Nanobody edits against ribosome hibernation promoting factor

A leucine on a helix, flanked by acidic and basic side chains, lay at the centre of the site studied on ribosome hibernation promoting factor from Gammaproteobacteria. The binder was a 122-residue nanobody. All structures and binding outcomes here came from computation, and none from experiment.

Target sequence: MQIRINGQQNGQQLDVTESLKEYVSGKMAKLERHFEQINNVRIVLNVRKTNQTAEASLVLNGKEAYAKSQHDDMYAAIDLLVAKLDRQVIKHKEKLIKY

Starting nanobody sequence: QVQLQESGGGLVQAGGSLRLSCAASGSLGDIVVMGWYRQAPGKEREFVATINSGGHAKYADSVKGRFTISRDNAKNTVYLQMNSLKPEDTAVYYCAVWAFNPFEPDTIDEYWGQGTQVTVSS

Modelled complex:
Amino acid sequence: MQIRINGQQNGQQLDVTESLKEYVSGKMAKLERHFEQINNVRIVLNVRKTNQTAEASLVLNGKEAYAKSQHDDMYAAIDLLVAKLDRQVIKHKEKLIKY
Amino acid sequence: QVQLQESGGGLVQAGGSLRLSCAASGSLGDIVVMGWYRQAPGKEREFVATINSGGHAKYADSVKGRFTISRDNAKNTVYLQMNSLKPEDTAVYYCAVWAFNPFEPDTIDEYWGQGTQVTVSS
Repeated sequence: MQIRINGQQNGQQLDVTESLKEYVSGKMAKLERHFEQINNVRIVLNVRKTNQTAEASLVLNGKEAYAKSQHDDMYAAIDLLVAKLDRQVIKHKEKLIKY
Repeated sequence: QVQLQESGGGLVQAGGSLRLSCAASGSLGDIVVMGWYRQAPGKEREFVATINSGGHAKYADSVKGRFTISRDNAKNTVYLQMNSLKPEDTAVYYCAVWAFNPFEPDTIDEYWGQGTQVTVSS
């Protein structure tokens, strides 16, 4: 799984800490337990004073998936984001099993 | 209808300990994040601790080493063990939960408790 992580503040690029990169990568690796063909993972972490945003796009076997979450703590925003993506990955896997 | 039931607050002397509990019940989906916040009189609500479903915890700097958050996923309950309490910890402590909406399965809603008073005397 190849993951691209960008940080933003007020529309300008911001360097993401190594701790946040490791956290995101670890959470995303959990999704591969459900579906091994997750591609083109792009994550944007938007920093604000009191409301952190985490959003992601990815490709599930040729189909795009997207989620966005907010929290006053960036690590929690990432947890919420990954939980939403996990549901989309599971739904996609279940559609493939039907056939 | 969602209900967060906080308990365990009270009056304690400095250096003492309290354990807060918060049980979530009602019409909610899977719980992703649970946490504790606090608000002292005349101040804004501040973050204390969060814990995700896998047990990963994050703390405010002011409580690291003194407070421990934990959760029981089977009971939808979050705990805050507060040790070495200081007068500065005096506040109303609020439980917060982020959980999937059972009627909009891709939506996560946030829920808040009514708060429990913690008072630390010197």

Numbering runs sequentially along each chain and follows no antibody scheme. In the starting model, the central leucine, target Leu80, was surrounded by binder Val32 and Val33 from the CDR1 loop and Trp98 and Ile108 from CDR3. To one side, CDR2 and the framework faced target Tyr23, Asp72, Asp73, Tyr75 and Asp79. To the other, CDR1 and CDR3 met target Lys84, Arg87 and Lys91. At each step, a script edited the working design, meaning the best nanobody up to that point, and the variant was compared with it.

Step 1. The edits Asn52→Gln, Phe100→Ala and Ile108→Leu had a strongly negative predicted effect. Asn52 had hydrogen-bonded to target Tyr23 and Asp79, Phe100 had covered target Ala83, Lys84 and Arg87, and Ile108 had rested on target Leu80 and Lys84. The variant could not be placed reliably. A longer amide, a missing ring or altered branching could each have spoiled the fit.

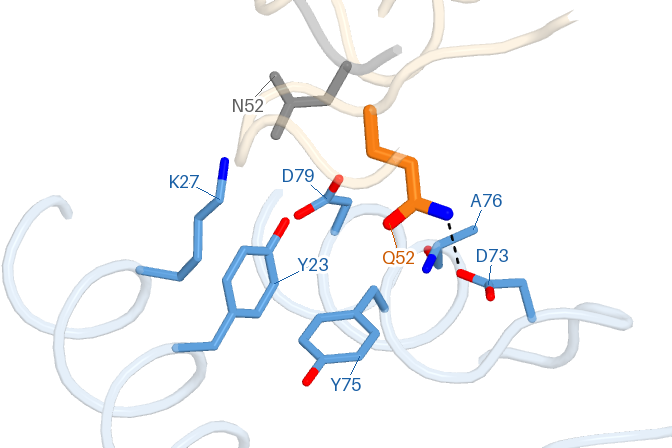
Asn52→Gln near target Tyr23 and Asp79, with the old side chain in gray, the new one in orange and target residues in blue. In every panel, a dashed line is a polar contact in that particular model; the text goes by what most predictions agree on, which may be fewer bonds.

Step 2. For Val33→Phe with Asn52→Val, the predicted effect was strongly negative, and no dependable complex emerged. Phenylalanine may have crowded the place where Val33 had met target Leu80. Valine at position 52 had no polar side-chain group to continue the hydrogen bonds to target Tyr23 and Asp79.

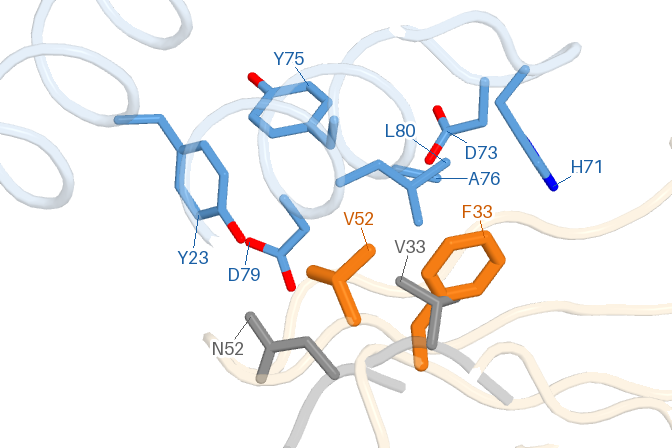
Asn52→Val and Val33→Phe near target Tyr23, Asp79 and Leu80.

Step 3. Combining Asp30→Ser, Val32→Leu and Ile108→Leu gave a large negative predicted effect. Serine could not reproduce the salt bridge from Asp30 to target Arg87, and both leucines reshaped side chains that had touched target Leu80. With the binding position left uncertain, these possible causes could not be separated.

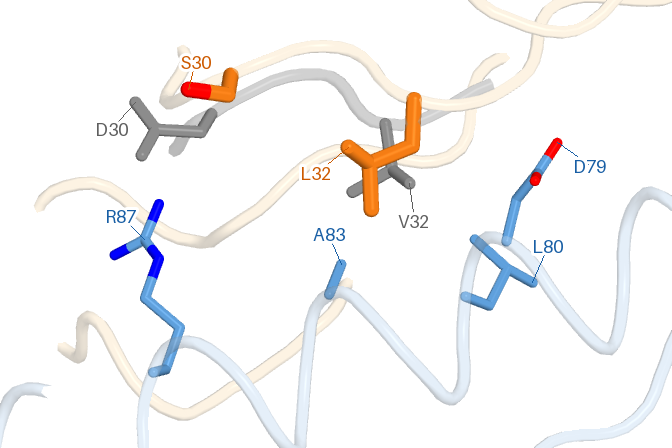
Val32→Leu and Asp30→Ser near target Leu80, Ala83 and Arg87.

Step 4. Val32→Leu, Lys58→Leu and Pro105→Glu were negative in predicted effect, again without a trustworthy model of the complex. Val32 had lain against target Leu80 and Ala83, and Lys58 against target Asp73 and Tyr75. The backbone of Pro105 had hydrogen-bonded to target Arg87, and losing the rigid proline ring may have loosened that loop. The starting nanobody remained the working design.

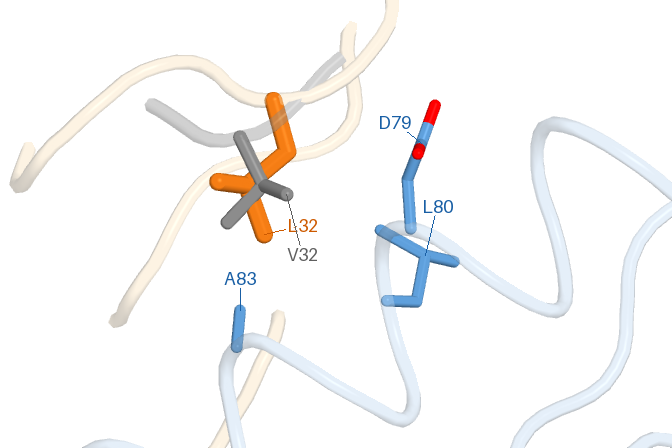
Val32→Leu beside target Asp79, Leu80 and Ala83.

Step 5. With Asp30→Gln, Asn52→Ser and Glu110→Ala, the predicted effect was positive, and the edits entered the working design. Gln30 only grazed target Arg87 in place of the salt bridge, and Ser52 stayed against target Asp79 without the earlier hydrogen bonds. Position 110, in CDR3, had no lasting contact either way. Binder His56 gained contact with target Tyr75, but overall the contacts explained the improvement poorly.

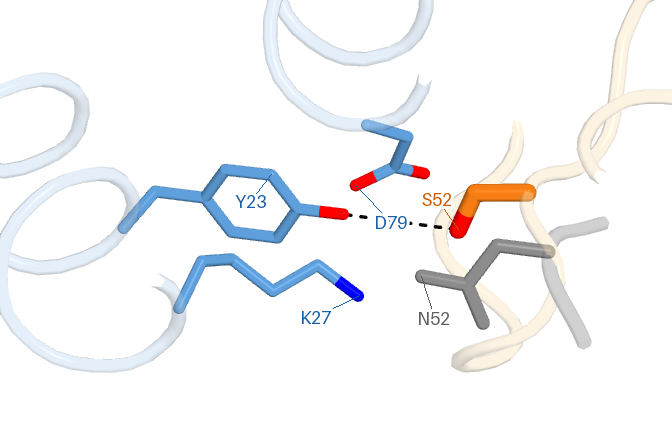
Asn52→Ser near target Tyr23, Lys27 and Asp79.

Step 6. Val32→Ile, Phe100→Leu and Asp106→Tyr had a neutral predicted effect and were not kept. Ile32 preserved valine's contacts with target Asp79, Leu80 and Ala83, while Leu100 held target Ala83 and Arg87 but lost Lys84. Tyr106 traded a salt bridge to target Lys91 for packing along Arg87, Gln88 and Lys91. Elsewhere, binder Phe47, Thr50 and Ser53 gained contacts, while Trp98 left target Leu80 and Pro105 lost its hydrogen bond. Gains and losses may have cancelled.

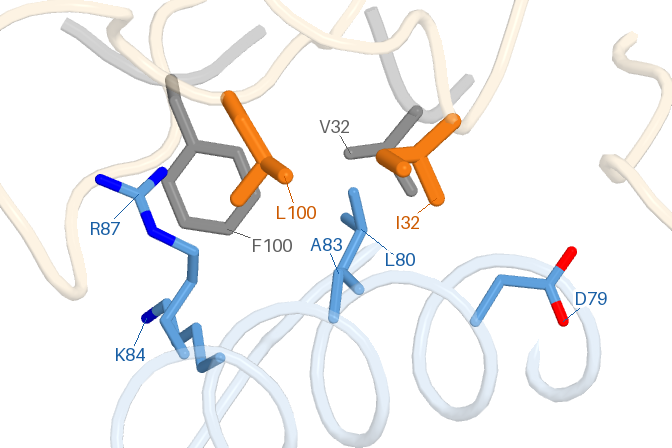
Val32→Ile and Phe100→Leu near target Leu80, Ala83, Lys84 and Arg87.

Step 7. The pair Lys58→Ala and Asp109→Asn produced a positive predicted effect and was carried forward. Ala58 still touched target Asp73, while position 109 remained away from the interface. Binder Phe47 now reached target Asp72, and Thr50 reached target Asp73. Removing the long lysine may have let this face of the nanobody settle closer to the acidic loop, although neither edit was tested alone.

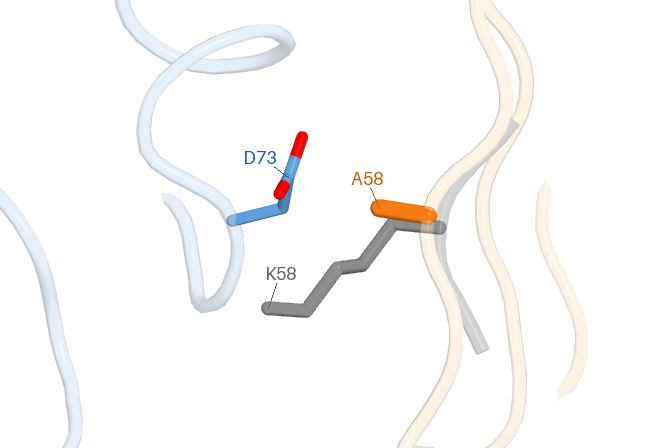
Lys58→Ala beside target Asp73.

Step 8. After Val33→Ile, His56→Arg and Asn109→Asp, the predicted effect was neutral, so the working design stood. Ile33 kept target Ala76 and Leu80 and exchanged His71 for Asp79. Arg56 retained histidine's contacts with target Tyr23 and Tyr75 and added a salt bridge to Asp73. Binder Ser52, which in the working design now hydrogen-bonded to target Asp79, lost that partner, perhaps offsetting the gain. Asp109 formed no stable contact.

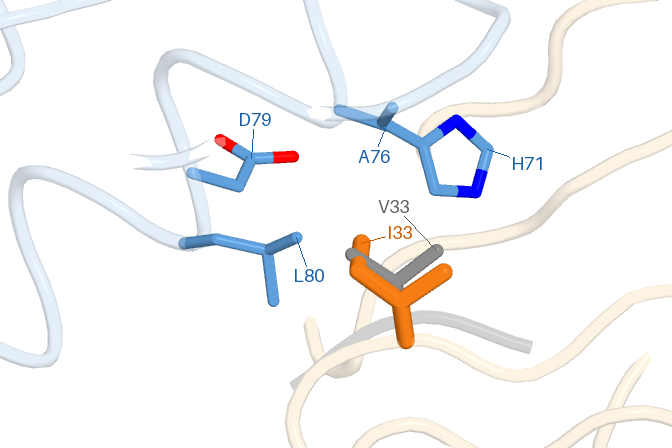
Val33→Ile among target His71, Ala76, Asp79 and Leu80.

Step 9. A strongly negative predicted effect followed Val32→Asn, Phe100→Arg and Ile108→Leu. The variant had no reliable placement, so the explanation rested on the old contacts. Asparagine would have put a polar amide against target Leu80 and Ala83, and arginine a positive charge beside target Arg87. Leucine would again have altered the fit against target Leu80 and Lys84.

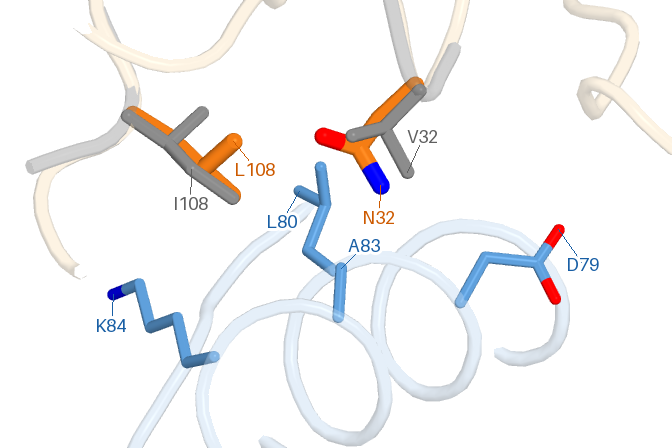
Val32→Asn and Ile108→Leu near target Leu80, Ala83 and Lys84, with the variant laid onto the earlier design's pose.

Step 10. Ser52→Asn, His56→Arg and Glu104→Ser had a positive predicted effect and joined the working design. Asn52 kept serine's hydrogen bond to target Asp79 and recovered the one to Tyr23, plausibly because its amide reached both. Arg56 lay against target Tyr23 and Tyr75, where a flat, charged guanidinium group can suit aromatic rings. Position 104 stayed clear of the target. The restored bond was the most visible gain, but the credit belonged to the set.

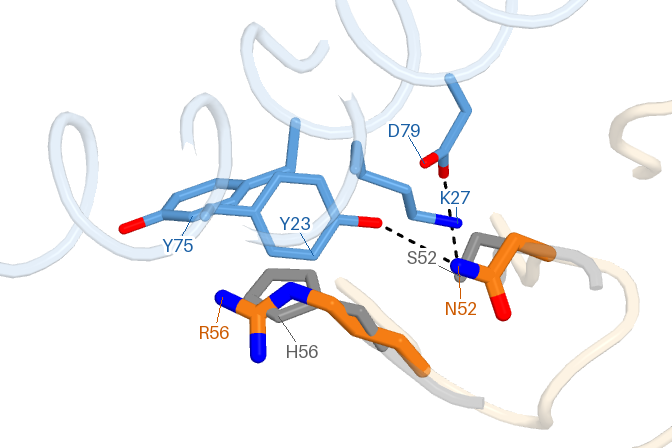
Ser52→Asn and His56→Arg near target Tyr23, Tyr75 and Asp79.

Step 11. For Thr50→Val, Ala58→Ile and Asp106→Glu, the predicted effect was strongly negative, and the complex could not be modelled with confidence. Thr50 had touched target His71 and Asp73, and Ala58 had touched Asp73. Removing a hydroxyl and adding hydrophobic bulk probably suited that acidic spot poorly. Glutamate lengthened the side chain that had paired with target Lys91.

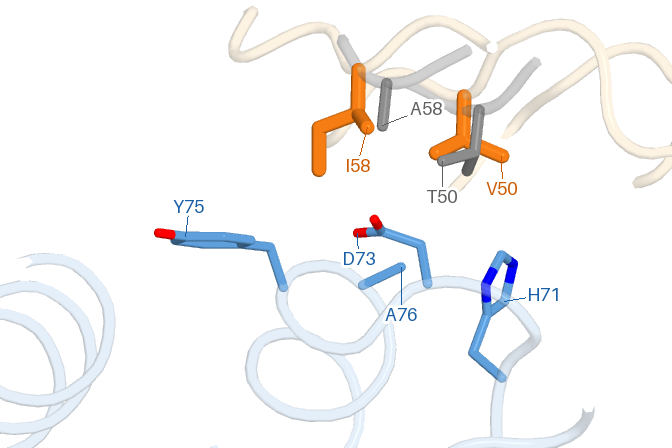
Thr50→Val and Ala58→Ile near target His71 and Asp73.

Step 12. Val32→Asn, Arg56→Tyr and Asp106→Glu together had a large negative predicted effect. Tyr56 still met target Tyr23 and Tyr75, and Glu106 kept the salt bridge to target Lys91. Asn32, however, only brushed target Leu80 and Ala83 and lost Asp79. As in step 9, a polar group at this hydrophobic position was a likely contributor.

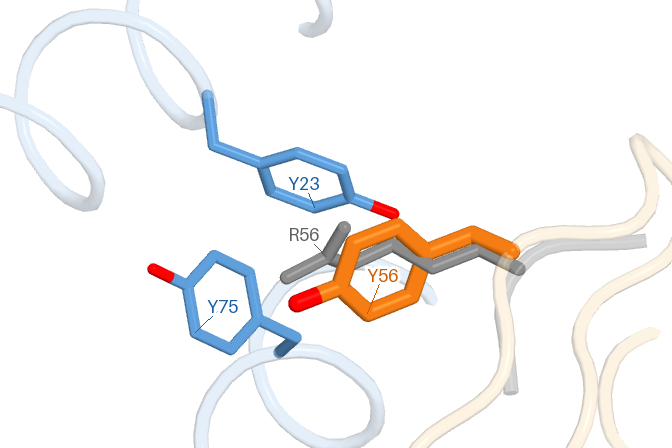
Arg56→Tyr beside target Tyr23 and Tyr75.

Step 13. The predicted effect of Gln30→Trp with Pro105→Arg was negative. Trp30 settled on target Ala83, whereas glutamine had only skimmed Arg87. Arg105 lay against target Lys91 and formed a salt bridge with Glu94, but the backbone hydrogen bond to Arg87 disappeared. The new contacts may not have compensated for a more flexible loop and a positive charge near basic residues.

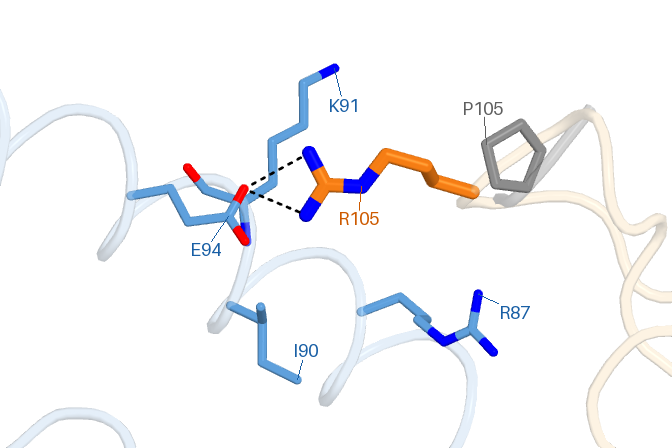
Pro105→Arg near target Arg87, Lys91 and Glu94.

Step 14. Leu28→Ile, Gly54→Ser and Asp106→Asn were neutral in predicted effect and were set aside. Positions 28 and 54, in CDR1 and CDR2, had no persistent contact before or after. Asn106 gave up the salt bridge to target Lys91 for faint contact with Arg87 and Lys91, while binder Gln30 gained a hydrogen bond to target Arg87. As in step 6, the salt bridge appeared replaceable.

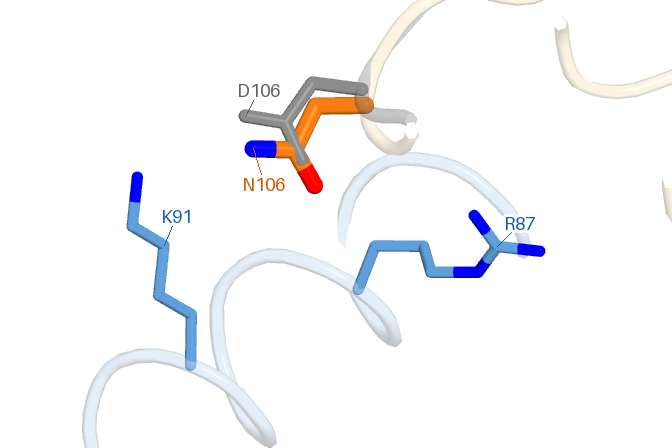
Asp106→Asn near target Arg87 and Lys91.

Step 15. Asn52→Arg and Arg56→Leu gave a negative predicted effect. Arg52 kept the hydrogen bond to target Tyr23, formed salt bridges with Asp73 and Asp79, and touched Tyr75 and Ala76. Binder Val33 gained target His71, and Thr50 switched from packing to hydrogen bonding with target Asp73. Leu56, though, lost target Tyr75 and hardly reached Tyr23. Uncovering the tyrosines, or the cost of burying a large charged residue, may have outweighed the additions.

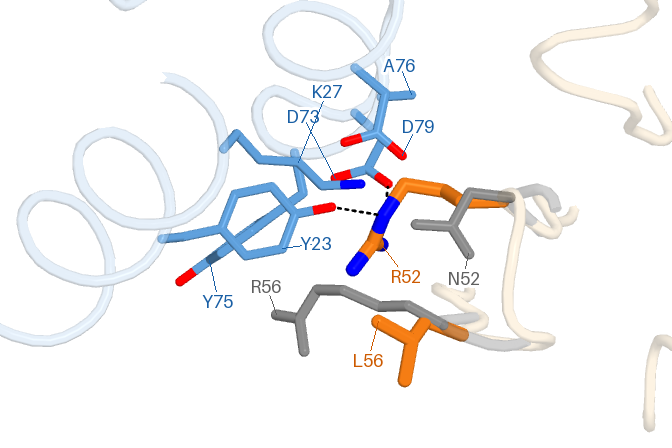
Asn52→Arg and Arg56→Leu near target Tyr23, Asp73, Tyr75 and Asp79.

Step 16. With Val33→Leu, Asn52→Leu and Trp98→Ala, the predicted effect was strongly negative, and no credible arrangement was found. Leu33 reshaped a contact with target Leu80, and Leu52 could not make asparagine's hydrogen bonds. Alanine removed the large ring that had spanned target His71 and Leu80, probably leaving a gap.

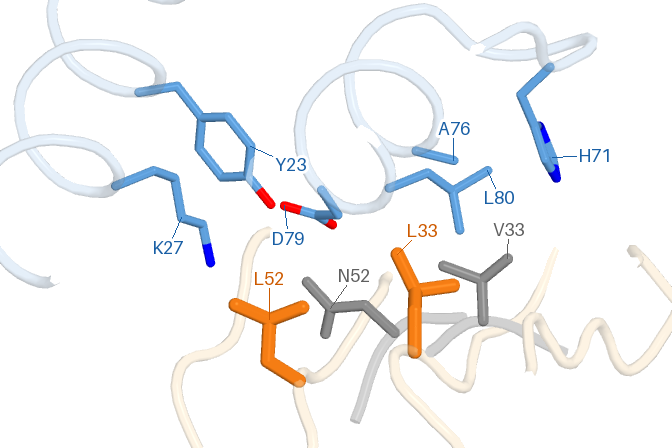
Val33→Leu and Asn52→Leu near target Tyr23, Asp79 and Leu80.

Step 17. Thr50→His, Arg56→Lys and Ile108→Met had a large negative predicted effect. His50 hydrogen-bonded to target Asp73 and touched Ala76 but left His71. Lys56 kept target Tyr23 and lost Tyr75, while Met108 preserved the contacts with target Leu80 and Lys84. Binder Phe47 and Ala58 lost target Asp72 and Asp73, respectively, suggesting that the larger histidine pushed this face away from the loop.

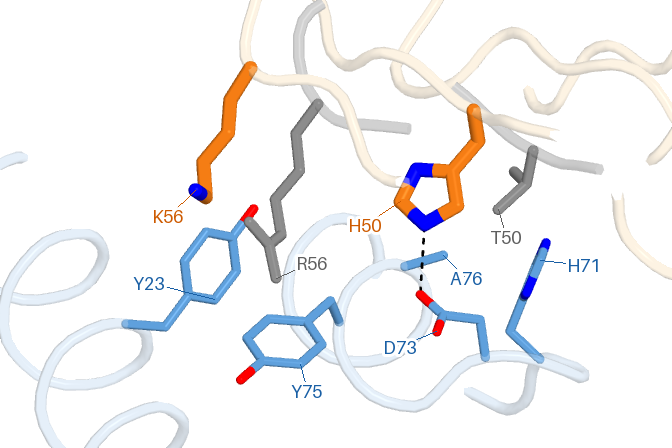
Thr50→His and Arg56→Lys near target Tyr23, His71, Asp73 and Tyr75.

The best design overall was the one from step 10, carrying Asp30→Gln, His56→Arg, Lys58→Ala, Glu104→Ser, Asp109→Asn and Glu110→Ala, with Asn52 restored. Its interface was modelled confidently, and its predicted binding was far better than that of the starting nanobody.

Final nanobody sequence: QVQLQESGGGLVQAGGSLRLSCAASGSLGQIVVMGWYRQAPGKEREFVATINSGGRAAYADSVKGRFTISRDNAKNTVYLQMNSLKPEDTAVYYCAVWAFNPFSPDTINAYWGQGTQVTVSS

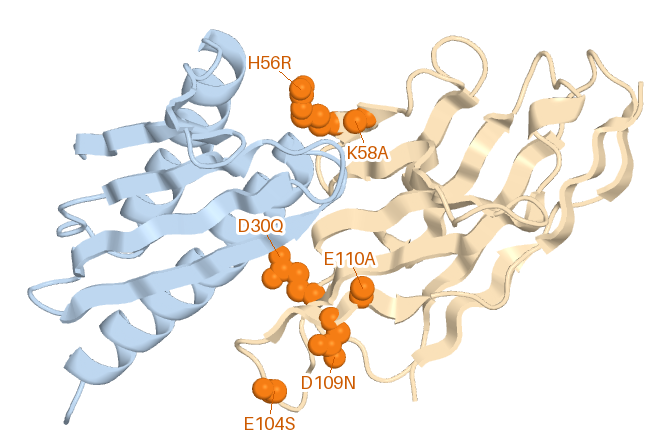
The whole final complex, with the target in pale blue, the binder in pale orange and side chains that differ from the start as orange spheres.

The predictions favored a closely fitted hydrophobic centre, with binder Val32, Val33, Trp98 and Ile108 around target Leu80 and Phe100 over target Ala83, Lys84 and Arg87. Isoleucine at 32 or 33 and leucine at 100 appeared tolerable. In CDR2, they favored a short polar residue at 52, preferably asparagine linking target Tyr23 and Asp79, and a flat group such as arginine's at 56, covering target Tyr23 and Tyr75. Small residues at 50 and 58 accompanied close contact with target Asp73, with framework Tyr37 and Phe47 meeting target Asp72. At the basic end, Pro105 was preferred beside target Arg87, while the salt bridges from binder positions 30 and 106 seemed dispensable. Every positive step also removed an acidic residue that lay outside the interface, though that change was never isolated.

The predictions argued against asparagine at 32, leucine at 32, 33 or 108, phenylalanine at 33, alanine at 98 or 100, and arginine at 100. They also disfavored long or hydrophobic residues at 52, added bulk at 50 or 58, and replacement of Pro105. Because edits always came in groups, these preferences remain inferences, but they consistently pointed to a snug fit over added size or extra salt bridges.